# Designing a nanobody against a DUF968 protein

The starting design is a 126-residue nanobody whose three binding loops, the CDRs, rest against a DUF968 domain-containing protein from Sphingomonadaceae.

Target: MRVDTRPRIRNAGRPAEKSAPAFLQWVRSRRCILEKTGACSGKVRACHVDYAGDKGMGTKVSDRHSFPACDGHHDEQHRIGWRTFEAKYRIICLDLAAQFWRAWPGRLAWERKHD

Starting binder: QVQLVESGGGLVQAGDSLRLSCAASGRTFSDYPMGWFRQALGKEREFVAVIGSSGGRSYYTDSVKGRFTISRDNAKNTVYLQMNSLKPEDTAVYYCARVEQPPGYSLDDEEVYDYWGQGTQVTVSS

Folding the sequences together gives this model.
């Protein structure tokens, strides 16, 4: 009986060009984008901007389109939808995600590998 | 190194329309959201409108909703503010601004905007 000792592929849910697990880990270490409201709860998550234009039928949006939000604000976004959420807080989550991607220290190394 | 130059201000009567333009210099205009603020004499500068980098999302202060429209032309590095049904209380210096820094605060907070134009005066007579 052969035992498979190869490590499992960690990012099997996204194509390589859409996968940036180190970015998501870095995003989770940031503060919630709505910290100033004083109404944060739970831990900070990496929240994917589902309306990003790289999403196709049955596919997931790229990890690069992610921003930090606490559990409370993440759940609120899911409950009230993107347009209501963005209007309430006067934010544009796709642009926020782009700002975090540009600020990520690992971005240039990631882009080199996926050139 | 971004320069923002507003134009299109002037004196108009209540009920008139006016279109402001903001020409941006620099290589990365299409990467950033753009906003309009205004400051009436003796008052603090206030948020008017913001548009996302792609032009697909925009938000307005309540007093201008339905009357003002923000738009952008990324090929011309220009942001516009179409102002319809103008009222005397719209009288102000109008400023174009660009966000440069993370993390994202609310886009109606002037502190997230690091580049500002010189402003253009809009005066609405009754």
């Amino acid at each position: 009986m052969r035992v498979d000792t190869r490590p499992r592929i960690r990012n099997a849910g996204r194509p390589a060009e859409k996968s940036a697990p180190a970015f998501l880990q870095w995003v989770r270490s940031r503060r919630c984008i709505l910290e100033k409201t004083g109404a944060c709860s739970g831990k900070v998550r990496a929240c994917h901007v589902d309306y990003a234009g790289d999403k196709g039928m049955g596919t997931k949006v790229s990890d690069r389109h992610s921003f930090p939000a606490c559990d409370g604000h993440h759940d609120e976004q899911h409950r009230i939808g993107w347009r209501t959420f963005e209007a309430k807080y006067r934010i544009i989550c796709l642009d926020l995600a782009a700002q975090f991607w540009r600020a990520w220290p690992g971005r240039l190394a990631w882009e080199r590998k996926h050139d | 190194q971004v320069q923002l130059v507003e134009s299109g201000g002037g004196l108009v009567q209540a009920g008139d329309s006016l279109r402001l333009s903001c020409a941006a210099s620099g290589r990365t205009f299409s990467d950033y959201p753009m906003g309009w603020f205004r400051q009436a004499l003796g008052k603090e500068r206030e948020f008017v409108a913001v548009i996302g980098s792609s032009g697909g999302r925009s938000y307005y202060t309540d007093s201008v909703k339905g009357r003002f429209t923000i738009s952008r032309d990324n090929a011309k590095n220009t942001v516009y503010l179409q102002m319809n049904s103008l009222k005397p209380e719209d009288t102000a210096v109008y400023y174009c601004a660009r966000v440069e820094q993370p993390p994202g605060y609310s886009l109606d907070d002037e502190e997230v905007y690091d580049y500002w134009g010189q402003g253009t005066q809009v005066t609405v007579s009754s």

Numbering runs sequentially along each chain, not by an antibody scheme. All structures and outcomes here are computed, not measured.

In the binder's CDR1, Y32 lies against target R102 and P33 against target D95. In CDR2, S53 hydrogen-bonds to target D95, while R57 and Y59 meet target E86 and I92. CDR3 reaches target K36, F100 and the R90–I92 loop, and the backbone of framework residue Y60 bonds to target R90.

## 1. G52L and S53P

Is the G52L/S53P variant better, worse or tied with the start?

Prediction: Much worse. In the starting CDR2, G52 grazes target I92 and D95, and S53 bonds to that aspartate through backbone and side chain. The variant finds no reliable pose. Leucine may crowd the site, and proline lacks both of serine's hydrogen-bond donors.

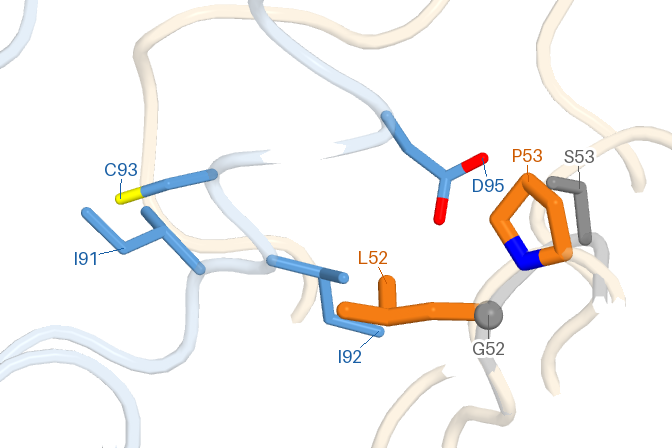
G52L and S53P laid onto the starting pose near target I92 and D95, with old side chains gray, new ones orange and target residues blue. The close-ups each come from a single predicted structure, whose polar contacts are dashed; only those that persist from model to model count as bonds in the text.

## 2. R57I and Q101F

Say we engineer R57I and Q101F into the binder. Gain, loss or no real change?

Prediction: A gain. Binder R57 forms a salt bridge with target E86 but sits near the like-charged R83. Isoleucine gives up both and keeps a nonpolar contact with target I92. In CDR3, Q101 only brushes target Q99, whereas F101 packs against D95, L96 and Q99 and bonds to Q99 through its backbone. Less repulsion or more packing could explain the gain, and both mutations carry forward.

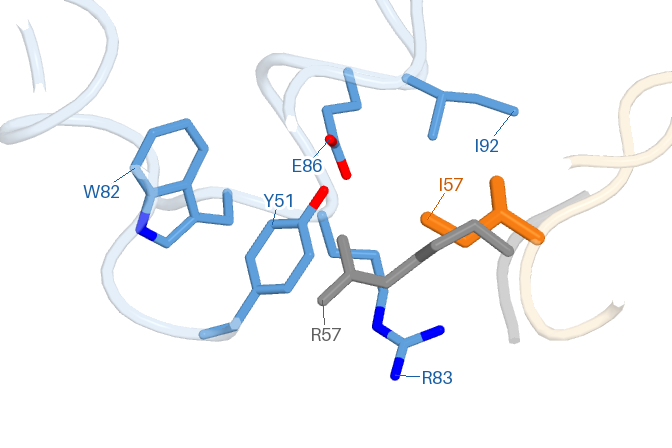
R57I among target Y51, R83, E86 and I92.

## 3. G52N and L107M

Does binding go down after G52N and L107M?

Prediction: Yes, sharply. Binder L107, in CDR3, pairs its backbone with target R90 and nestles against R90, I91 and I92. No dependable pose emerges for the variant. Methionine is a fairly conservative replacement, so suspicion falls on adding a side chain at 52, though neither mutation is tested alone.

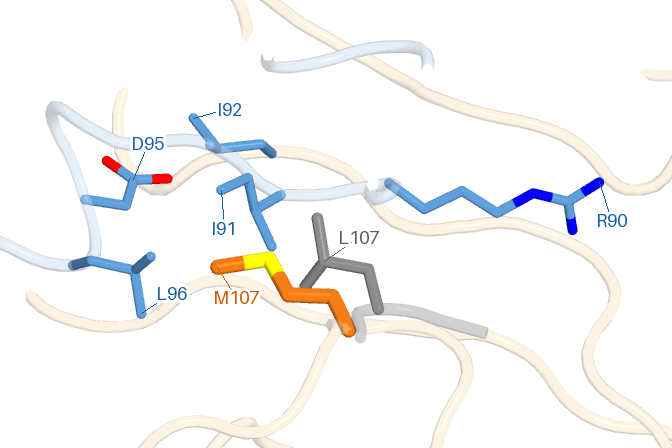
L107M beside target R90, I91 and I92.

## 4. P33A and F101T

Relative to the best design so far, would P33A and F101T raise or lower binding?

Prediction: Most likely neither. Alanine weakens the contact that binder P33 makes with target D95. Threonine loses the packing of F101 but keeps its backbone bond to target Q99, while binder P103 and S106 pick up contacts with target F100 and R90. The aromatic ring appears dispensable here, and the best design so far stands.

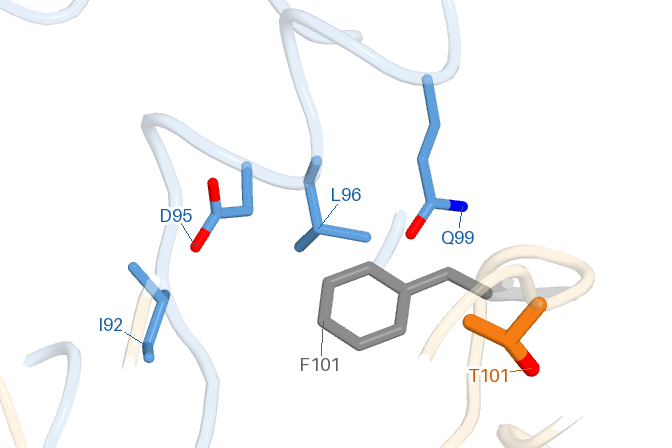
F101T near target D95, L96 and Q99.

## 5. G52R and S53R

What is the verdict on G52R with S53R: tighter, looser or the same?

Prediction: Far looser. The small G52 and S53 sit right beside target D95, and with arginines in their place the binder has no convincing pose. Positive charge might seem to suit an aspartate, but two long side chains probably cannot fit.

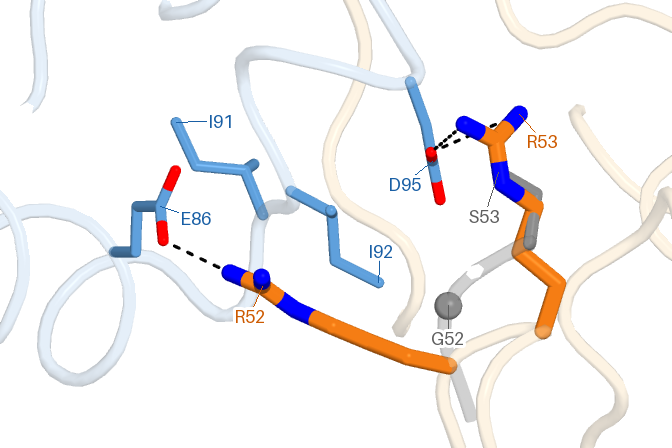
G52R and S53R near target E86, I92 and D95.

## 6. P103N and Y105D

How does the P103N/Y105D variant rate: better, worse or a tie?

Prediction: Better. Binder residue 103 shifts its light contacts from target I33, K36 and F100 to L96 and Q99. Aspartate at 105 lies against target K36, as tyrosine does, and adds a complementary charge that may help. Binder P102 takes over packing against target Q99 from F101, which also loses its backbone bond. Both CDR3 mutations are kept.

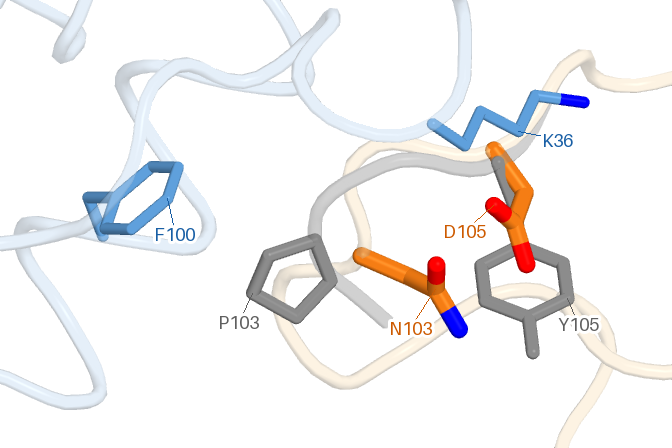
P103N and Y105D with target K36 and F100.

## 7. P33V and F101L

Suppose we introduce P33V and F101L. Does binding gain, lose or hold?

Prediction: It loses. Valine rests on target D95 as proline does, and leucine, like phenylalanine, only skims target Q99. Target R102 trades the packing of binder Y32 for a bond to the backbone of binder D31. Losing proline's rigidity may unsettle CDR1, but the tie with P33A leaves the cause unclear.

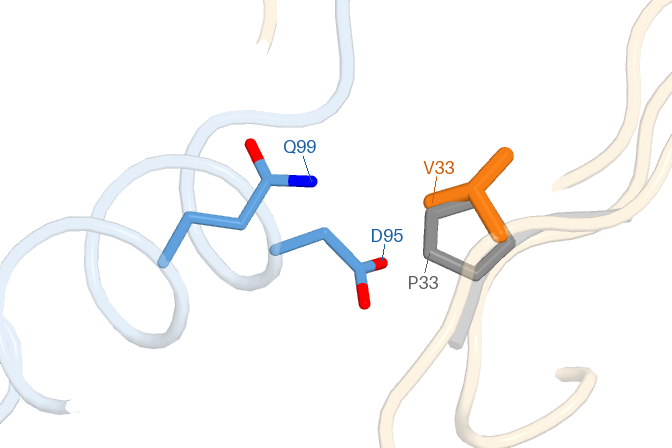
P33V near target D95 and Q99.

## 8. S53H and N103I

After S53H and N103I, does binding drop?

Prediction: Yes, steeply. Histidine keeps serine's bonds to target D95 and adds packing against L94 and D95, while isoleucine moves from the edge of target L96 and Q99 onto F100. Binder D31 gains a salt bridge to target R102, but Y32 leaves that arginine and binder Y60 loses its bond to target R90. The bulkier residues may displace the binder.

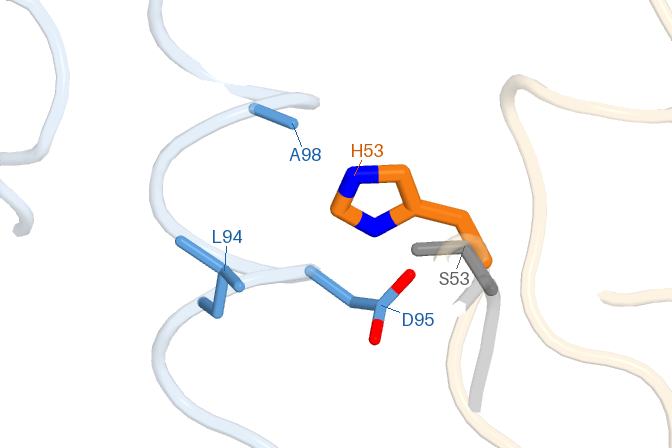
S53H beside target L94, D95 and A98.

## 9. G52I and N103Y

Would G52I and N103Y be expected to raise or lower binding?

Prediction: Lower it greatly. Both replace residues that touch the target lightly, G52 at target I92 and D95 and N103 at target L96 and Q99. The model cannot place this variant with confidence. Alongside the other position 52 results, this suggests that glycine's slight contact reflects a lack of room.

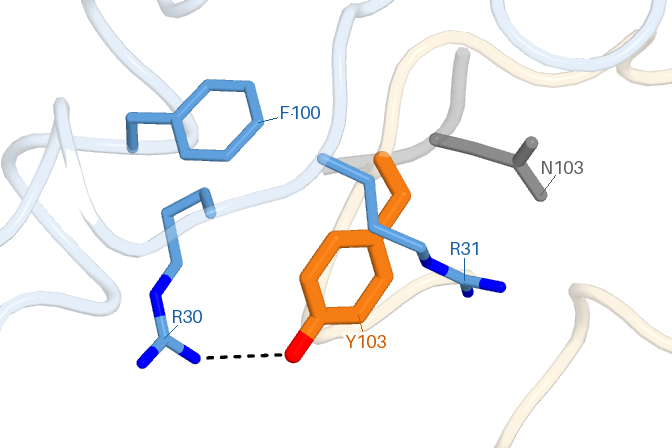
N103Y near target R30, R31 and F100.

## 10. P33K and L107P

Do P33K and L107P make binding tighter, looser or the same?

Prediction: Much looser. Binder P33 normally rests on target D95 and L107 on the target's R90–I92 loop, but no trustworthy pose remains. Proline has no backbone NH and could disrupt the pairing with target R90, while lysine may be too long for position 33.

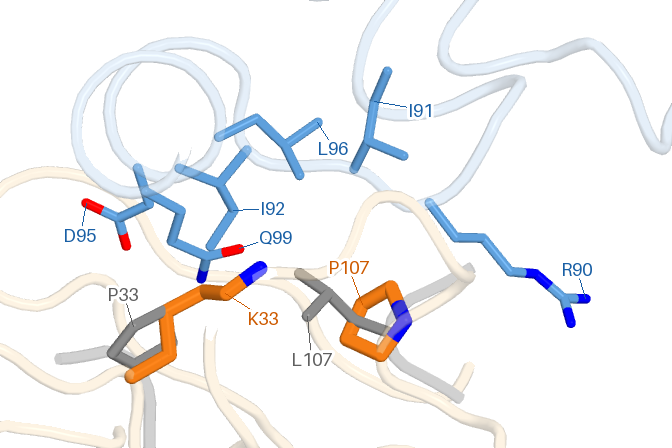
P33K and L107P near target R90, I91, I92 and D95.

## 11. Y32P and Y59R

Should the Y32P/Y59R variant be tagged better, worse or tied?

Prediction: Worse. Proline gives up the contact of binder Y32 with target R102. Binder Y59 bonds to the backbone of target E86 and I91 and covers A87 and R90–I92, whereas arginine engages only R90, a like charge. The bond from binder Y60 to target R90 and the packing of binder D105 on target K36 also go. Either mutation could be responsible.

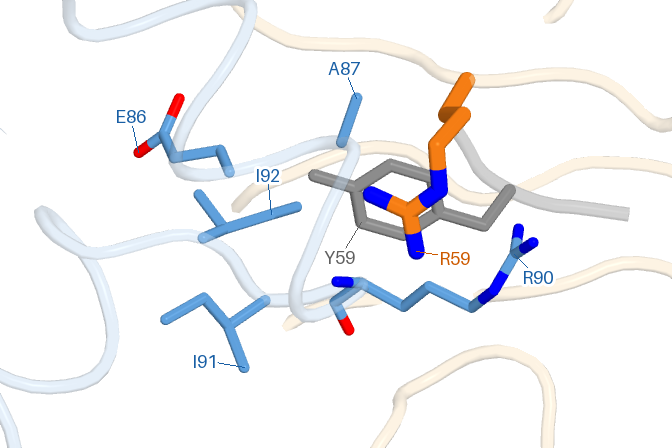
Y59R beside target E86, A87, R90, I91 and I92.

## 12. S53R and G104A

If we build in S53R and G104A, is there a gain, a loss or no real change?

Prediction: A large loss. Arginine retains the backbone bond to target D95 and forms a salt bridge with it, but also approaches the positive target R102. In CDR3, alanine presses on target I33, which glycine merely grazes. Repulsion or crowding may outweigh the new contacts.

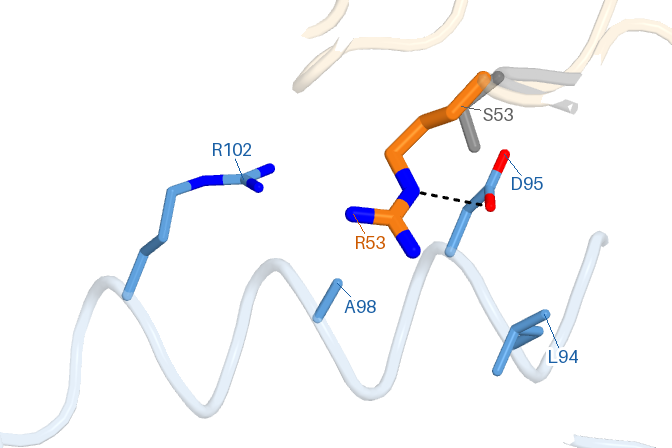
S53R among target L94, D95, A98 and R102.

## 13. Y59H and V99T

Does binding fall with Y59H and V99T?

Prediction: No, it rises. Histidine keeps tyrosine's bond to the backbone of target I91 and packs against E86 and R90, covering less surface. Binder V99 brushes target Q99, while threonine makes no lasting contact. Binder N103 now bonds to target Q99 through backbone and side chain as P102 moves off it, so the benefit may be indirect. Both mutations carry forward.

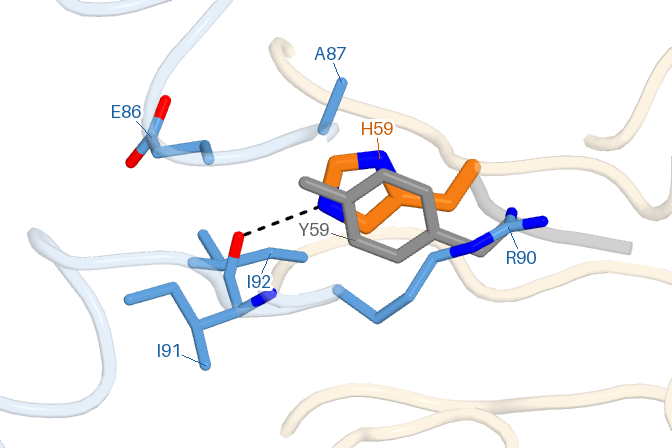
Y59H beside target E86, R90 and I91.

## 14. I57T and G104N

Compared with the best design so far, do I57T and G104N raise or lower binding?

Prediction: They lower it substantially. Threonine keeps isoleucine's contact with target I92 but loses Y51. Asparagine packs against target I33, where glycine only skims the surface. Despite new contacts elsewhere, binder N103 loses its side-chain bond to target Q99 and binder L107 its packing on target R90. As with G104A, added bulk may push CDR3 out of position.

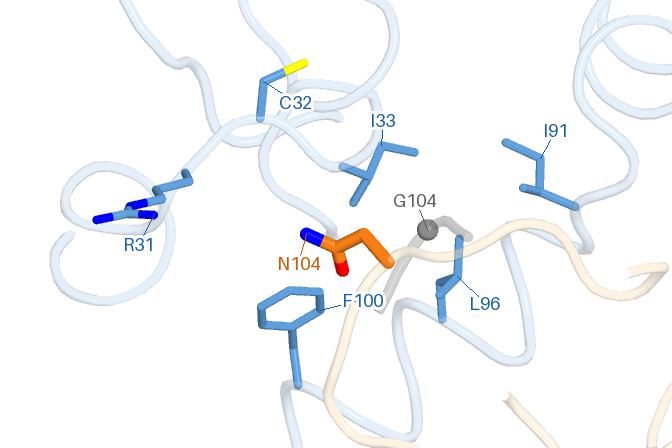
G104N near target I33, I91, L96 and F100.

## 15. G52Y and N103S

Tighter, looser or the same with G52Y and N103S?

Prediction: Far looser. No credible pose is found. Serine may be too short to reproduce the side-chain bond from binder N103 to target Q99. The likelier cause is a ring in glycine's place beside target I92 and D95, since every replacement of G52 accompanies this same result.

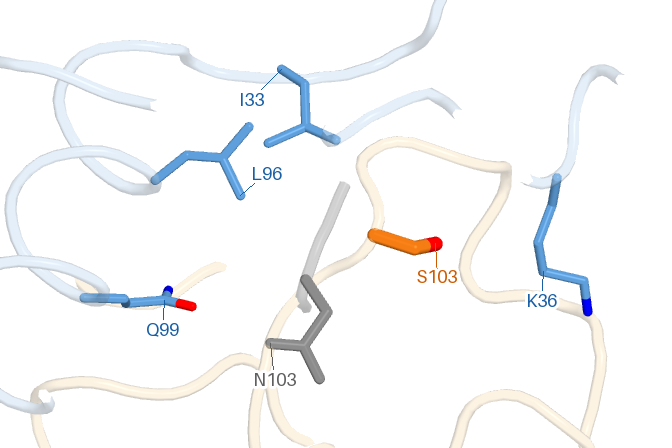
N103S near target K36, L96 and Q99.

## 16. S53P and D105N

Is the S53P/D105N variant better, worse or a tie?

Prediction: Much worse. Binder D105 forms a salt bridge with target K36 in the best design so far, which neutral asparagine cannot do. Proline again removes the donors that S53 offers target D95. The variant has no reliable pose, and the two effects cannot be separated.

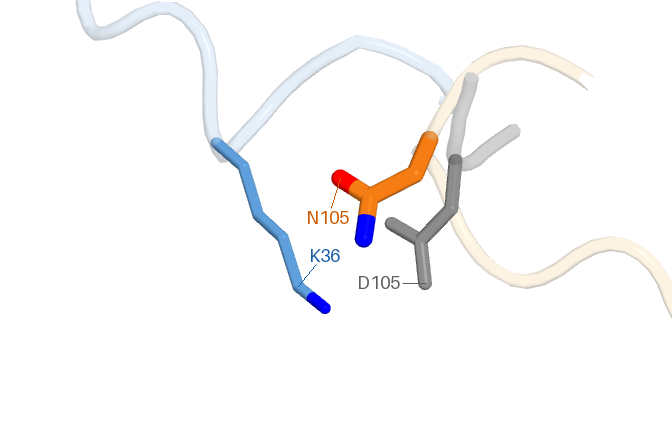
D105N laid onto the earlier design's pose beside target K36.

## The overall best design

Design 13 is the best, predicted to bind far better than the start, with a confidently modelled interface. It carries R57I, Y59H, V99T, Q101F, P103N and Y105D.

Final binder: QVQLVESGGGLVQAGDSLRLSCAASGRTFSDYPMGWFRQALGKEREFVAVIGSSGGISHYTDSVKGRFTISRDNAKNTVYLQMNSLKPEDTAVYYCARTEFPNGDSLDDEEVYDYWGQGTQVTVSS

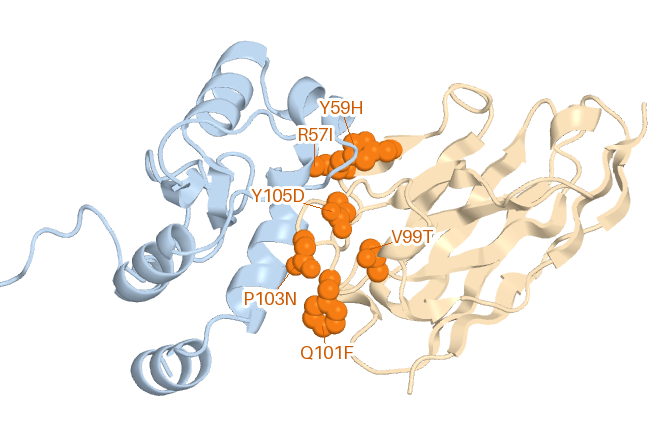
The final complex, with the target pale blue, the binder pale orange and side chains that differ from the start as orange spheres.

## What this target wants

The predictions favor a close fit around the target's R90–I92 loop and D95. On the binder, that means a hydrophobic I57 against target Y51 and I92, a hydrogen-bonding ring such as H59 at the backbone of target I91, and L107 covering the loop. The backbones of binder Y60 and L107 hold target R90, while the small, polar S53 bonds to target D95.

Around this core, they favor binder Y32 on target R102, a compact P33 on target D95, a polar N103 at target Q99 and an acidic D105 at target K36. Binder position 101 appears more forgiving.

Because the mutations come in pairs, these preferences are inferences. The predictions argue most consistently against replacing binder G52 or G104, or putting proline or a bulky residue at 53, and more tentatively against changing L107. Extra contacts, even salt bridges, do not appear to compensate for crowding these positions.